# Redesigning a nanobody against a Mucoraceae S9 peptidase

The target is a peptidase S9 prolyl oligopeptidase catalytic domain-containing protein from Mucoraceae.

Target sequence: MIPRNILKTANSKLTFAYRAPPTATAAVTVCFIPGFRSDFTASNKADYIFEFAVEHQLGFLSWNHSRHGSVVDWYRDGLELIEKHPVDYIVGASMGLWIALLISRAVPVKGIVGIGGGVDFTERWLREQVPSECLSDRENVWRKPSAYDGSGYYDIRIDFLLNSRPALLLTKPQAVFKCPQVQLIHGANDYDAPIDTARQLYKYLLKHRVGKVSLIEVVDGDHRLSRSQDLALVGQTLQNIIAF

Starting nanobody, numbered sequentially along the chain: DVQLVESGGGLVQAGGSLRVSCAASGRNSLSAAMGWFRQAPGKEREFVAAITLYRSRTYYADSVKGRFTISRDSAKNTVYLQMNSLKPEDTAVYYCAALDNSDKELITNPDYMNYWGQGTQVTVSS

All structures and binding effects here are computed, and none has been tested in an experiment.

Step 1. S29N leaves predicted binding about where it was. This CDR1 residue hydrogen-bonds to target R76 through the backbone, and asparagine keeps that bond without adding anything. The starting design remains the baseline.

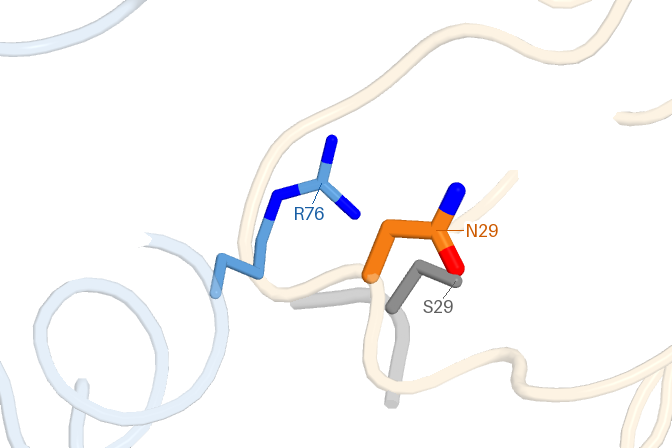
S29N beside target R76, with the old side chain in gray, the new one in orange and the target in blue. Only one of the repeated predictions is pictured each time, with dashes for its possible hydrogen bonds; the text goes by what most predictions agree on, which may be fewer bonds.

Step 2. D103Y/D111S, both in CDR3, is predicted to stabilize the complex and becomes the baseline. Binder position 103 gives up a salt bridge to target K178, but the tyrosine still packs against that lysine and also reaches target V176. Position 111 loses a marginal touch with target Q174. A ring lying against valine and the greasy stem of lysine is a plausible source of the gain, though either substitution could contribute.

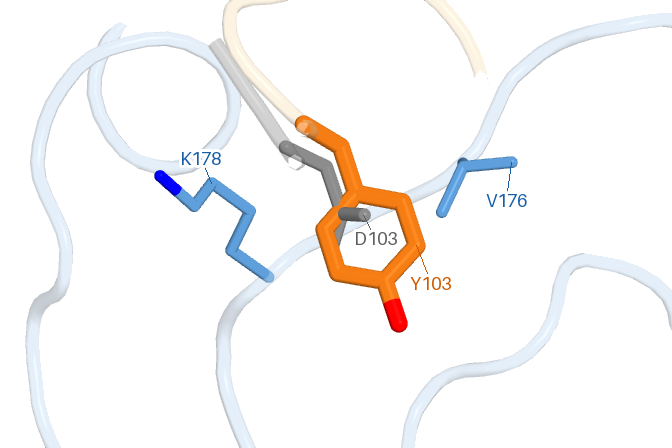
D103Y with target V176 and K178.

Step 3. D100W/Y112L is a much poorer predicted binder and is dropped. In CDR3, tryptophan rests against target R105 and K172 but loses the backbone hydrogen bond that D100 makes to R105. Leucine gives up Y112's faint contact with target Q174. A small acid may suit these basic neighbors better than a bulky ring, but the pair leaves the cause open.

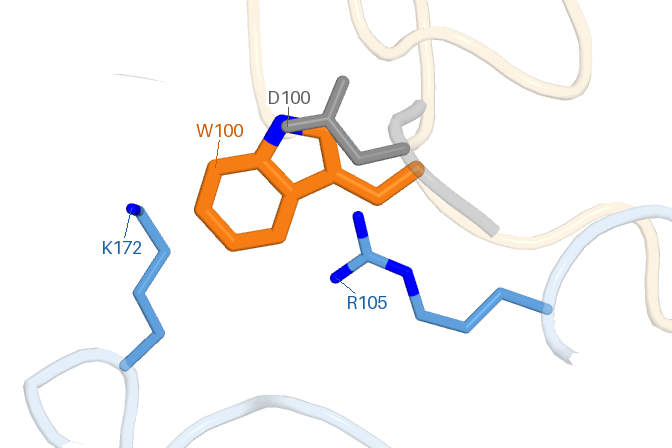
D100W with target R105 and K172.

Step 4. L30A/D100V is predicted to destabilize the complex severely. The nanobody's L30, in CDR1, sits in a hydrophobic patch of target V72, Y75, P166 and A167, while D100 bonds to target R105. Neither replacement holds a steady contact. The pose shifts, costing binder Y54 its packing on target P108 and binder S102 a hydrogen bond to the R105 backbone. With both loops altered, neither substitution can be singled out, and the baseline stands.

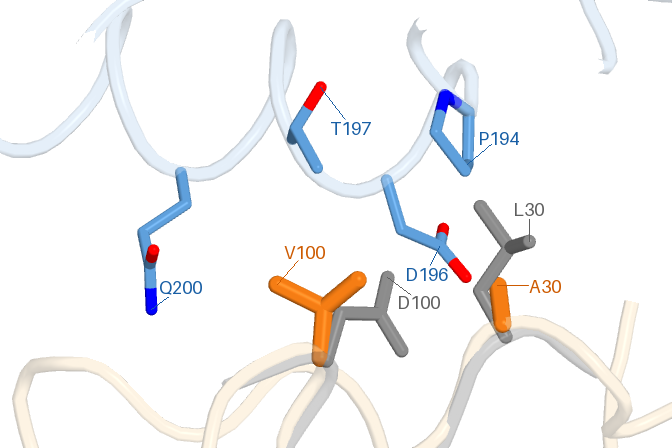
L30A/D100V, with the old binder laid onto the new pose near target P194, D196, T197 and Q200.

Step 5. With Y103E, the nanobody is predicted to bind more weakly. Glutamate still reaches target V176 but loses the packing against K178 and forms no salt bridge in its place. That lysine seems better served by a broad ring than by an opposite charge, so tyrosine stays.

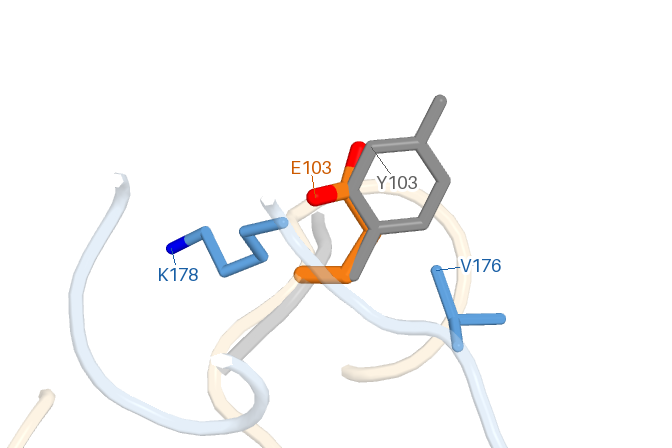
Y103E with target V176 and K178.

Step 6. Y112W makes no clear difference to predicted binding. The CDR3 tyrosine only grazes target Q174, whereas tryptophan packs against both Q174 and V176. Extra contact with this target loop brings no evident benefit, and the substitution is not kept.

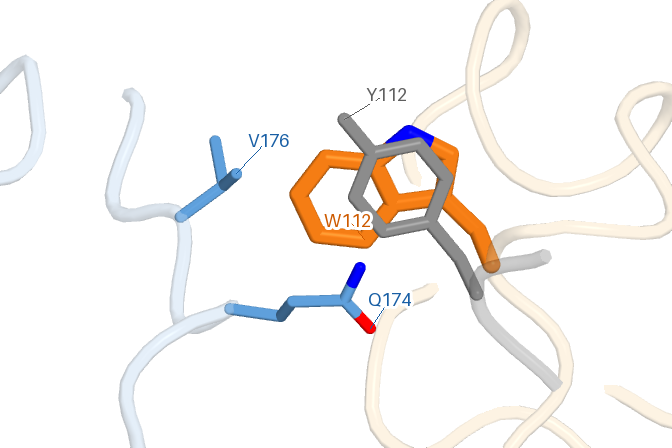
Y112W with target Q174 and V176.

Step 7. N28I gives a far poorer predicted binder. The CDR1 asparagine lies against target P166, and with isoleucine the model finds no reliable pose, so there are no new contacts to interpret. A branched, nonpolar side chain may disturb the shape of the loop. N28 is retained.

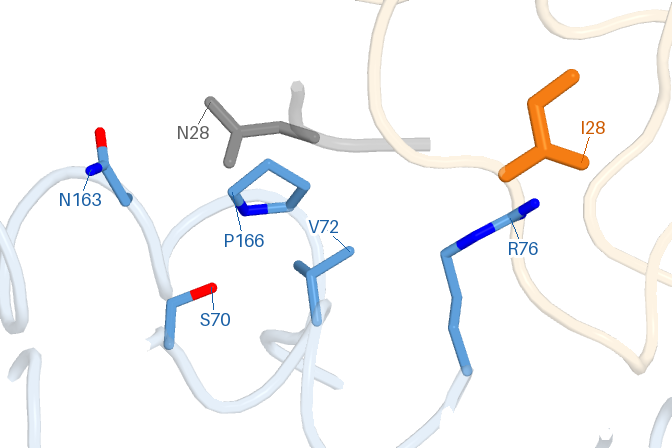
N28I laid onto the earlier pose, with target S70, V72, R76, N163 and P166.

Step 8. S102D is predicted to destabilize the complex sharply. This CDR3 serine pairs backbone to backbone with target R105 and also hydrogen-bonds to the main chain of R105 and A106. The aspartate variant has no dependable pose. Such a close fit probably leaves little room for a larger, charged group, and serine stays.

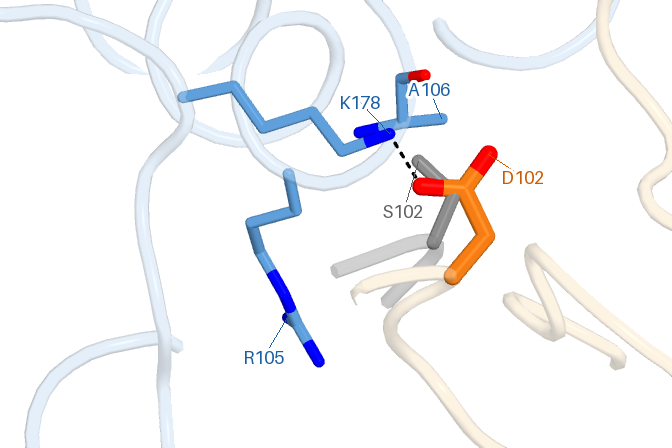
S102D with target R105, A106 and K178.

Step 9. R27I/L30Y is predicted to bind far more weakly and is discarded. In the baseline's CDR1, R27 only brushes target V72 and D73, while L30 fills the hydrophobic patch. The variant cannot be placed with confidence. Tyrosine may be too large for the patch, but the loss of arginine could also be responsible.

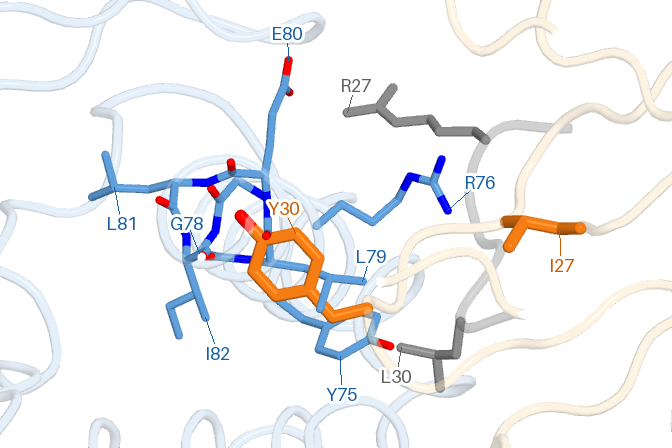
L30Y/R27I laid onto the earlier pose, with target residues Y75 through I82.

Step 10. R55N is a poorer predicted binder. This CDR2 arginine has a backbone hydrogen bond with target E83, which fades to a glancing contact with asparagine. The long, positive side chain may help hold the loop beside the acidic helix residue. The baseline keeps R55.

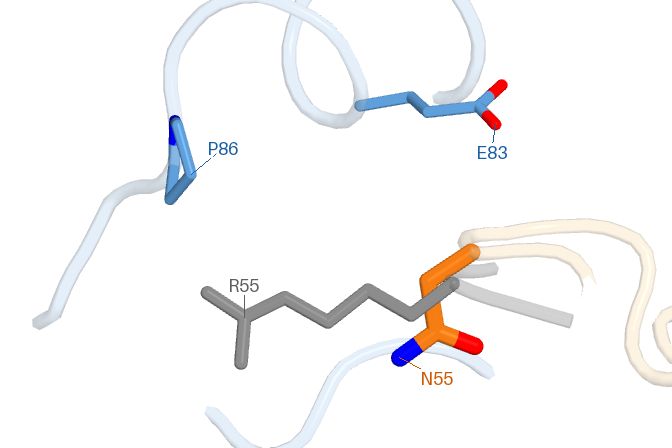
R55N with target E83 and P86.

Step 11. For R27I/Y103N, the prediction is much weaker binding. The pair replaces the arginine that skims target V72 and D73 and the ring that covers V176 and K178, and no trustworthy pose emerges. R27I is shared with step 9, which casts suspicion on it, but both variants also alter a well-packed residue. Neither substitution is carried forward.

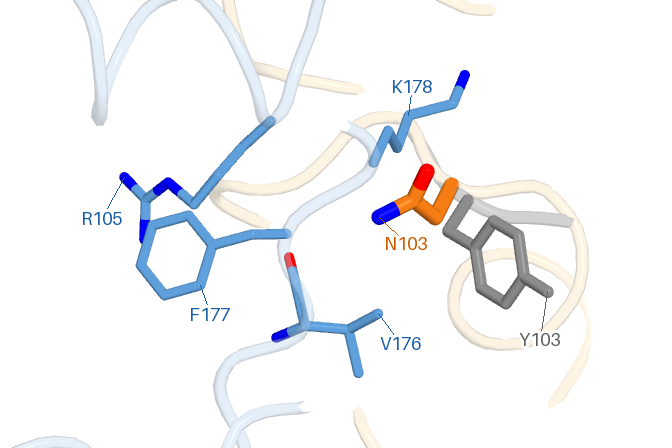
Y103N laid onto the earlier pose, with target R105, V176, F177 and K178.

Step 12. S31I/N101D is predicted to destabilize the complex greatly. In CDR1, position 31 loses its light contact with target Y75 and R76. In CDR3, position 101 goes from packing against target R105 to forming a salt bridge with it and a hydrogen bond to the V176 backbone. Binder D100 also gains salt bridges to target R105 and K172. However, binder R55 loses its bond to target E83, and Y103 comes away from target K178. The new charge pairs apparently fail to offset those losses, and the baseline is unchanged.

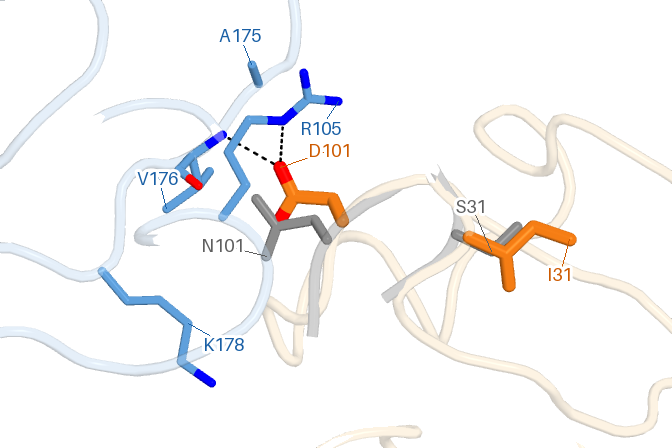
N101D/S31I with target R105, A175, V176 and K178.

Step 13. S29T/N101G is predicted to bind more weakly and is set aside. Threonine grazes target V72 and R76 just as serine does, while glycine gives up most of N101's contact with target R105. Binder L30 picks up target L102. Lost packing and a more flexible CDR3 are plausible causes, although the glycine is not tested alone.

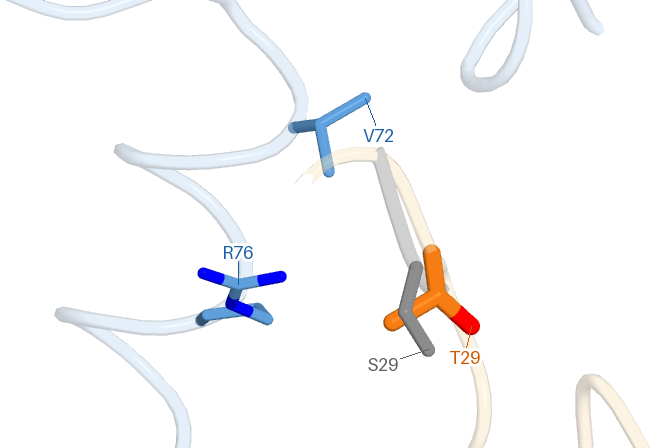
S29T with target V72 and R76.

Step 14. L99A is a better predicted binder and becomes the baseline. Neither leucine nor alanine at this CDR3 position makes steady contact with the target, so the contacts do not explain the gain. A smaller side chain might let the following stretch of loop settle more comfortably.

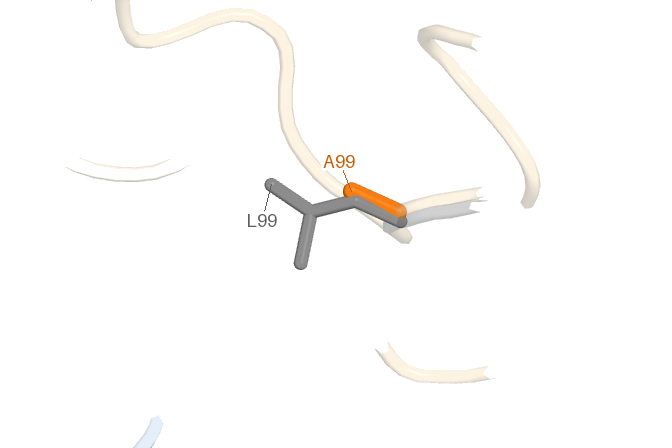
L99A, with no target residue close enough to draw.

Step 15. L106T is predicted to destabilize the complex. Both side chains at this CDR3 position pack against target V176. With threonine, binder Y112 also reaches V176, but binder S102 loses its packing on target A106. The longer, fully nonpolar leucine probably covers the valine better and supports the loop, and it is kept.

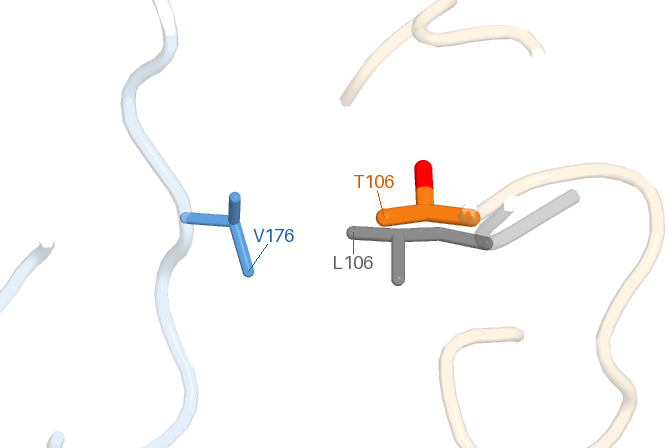
L106T with target V176.

Step 16. With S31I alone, the nanobody is predicted to bind more tightly, giving a new baseline. Isoleucine, like serine, hardly touches target Y75, so the effect looks indirect. Binder N28 gains a hydrogen bond to the backbone of target N163, and binder R55 packs against target V107. Binder Y54 moves from target I82, E83 and V107 onto L79. The result points to N101D as the likelier problem in step 12, although that baseline lacked L99A.

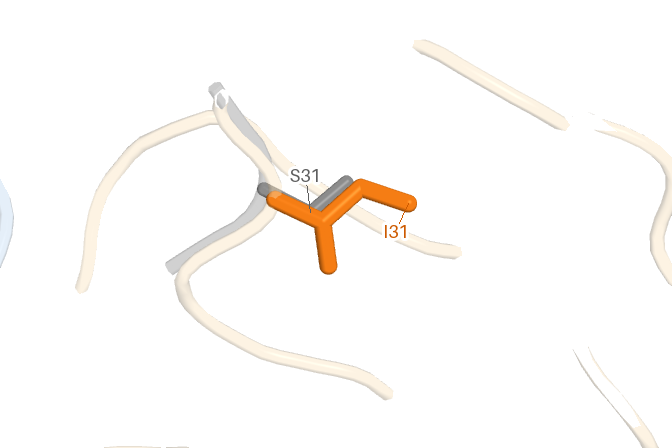
S31I, with no target residue close enough to draw.

Step 17. Y103I gives a poorer predicted binder and is not kept. In this baseline, the tyrosine packs against target R105, F177 and K178 and hydrogen-bonds to the backbone of S104 and K178. Isoleucine keeps only the K178 packing. Binder Y54 returns from target L79 to its earlier partners, binder N28 leaves target V72, and binder R55 leaves target P86. Hydrophobicity alone seems insufficient without tyrosine's reach and hydroxyl group.

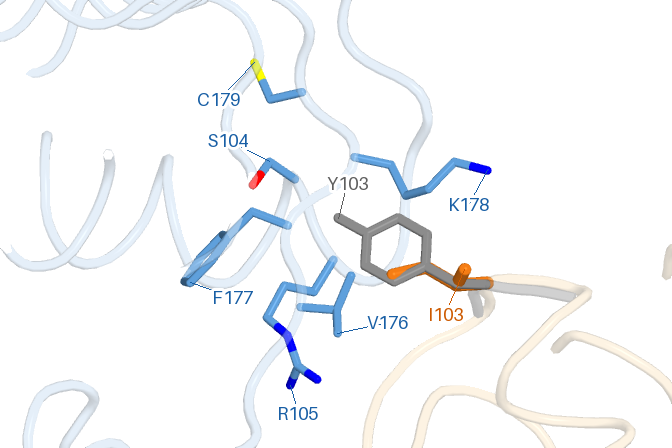
Y103I with target S104, R105, V176, F177, K178 and C179.

The best design comes from step 16 and carries S31I/L99A/D103Y/D111S. It is predicted to bind far more tightly than the starting nanobody, with a confidently modeled interface.

Final sequence: DVQLVESGGGLVQAGGSLRVSCAASGRNSLIAAMGWFRQAPGKEREFVAAITLYRSRTYYADSVKGRFTISRDSAKNTVYLQMNSLKPEDTAVYYCAAADNSYKELITNPSYMNYWGQGTQVTVSS

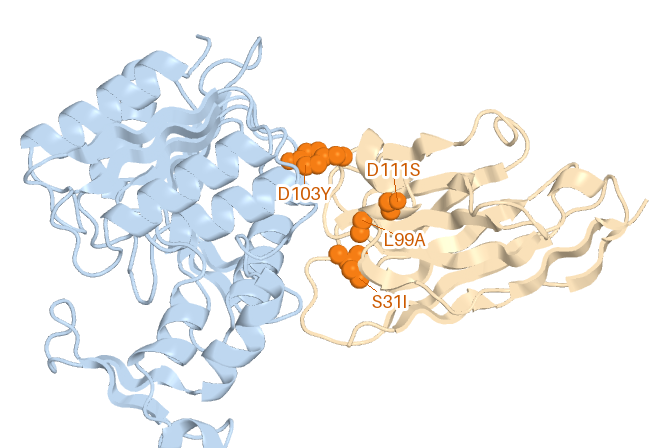
The final complex, with the target in pale blue, the nanobody in pale orange and the side chains that differ from the start as orange spheres.

The predictions favor a CDR3 that fits closely against target R105 and A106 and the V176 to K178 loop. That means a small serine at binder position 102 for the main-chain hydrogen bonds, tyrosine at 103 for both packing and hydrogen bonding, and leucine at 106 against the valine. Binder D100 and N101 sit against target R105, though they were only changed in pairs, and binder E105 supplies a salt bridge to target K178.

On the other side of the site, the models favor a polar N28 beside target N163 and P166, and a long, basic R55 near target E83. Binder L30 occupies the patch of target V72, Y75, P166 and A167, and both variants that replace it, each with a second substitution, fare much worse. Alanine at binder position 99 and isoleucine at 31 appear to help indirectly, while S29N and Y112W offer no clear gain.

The predictions argue against shortening the side chains at binder positions 55 and 106, putting isoleucine at 28, or adding acids at 101 to 103 simply because the nearby target residues are basic. Binder R27 ends up near the like-charged target R138, but the paired substitutions give no support for replacing it with isoleucine.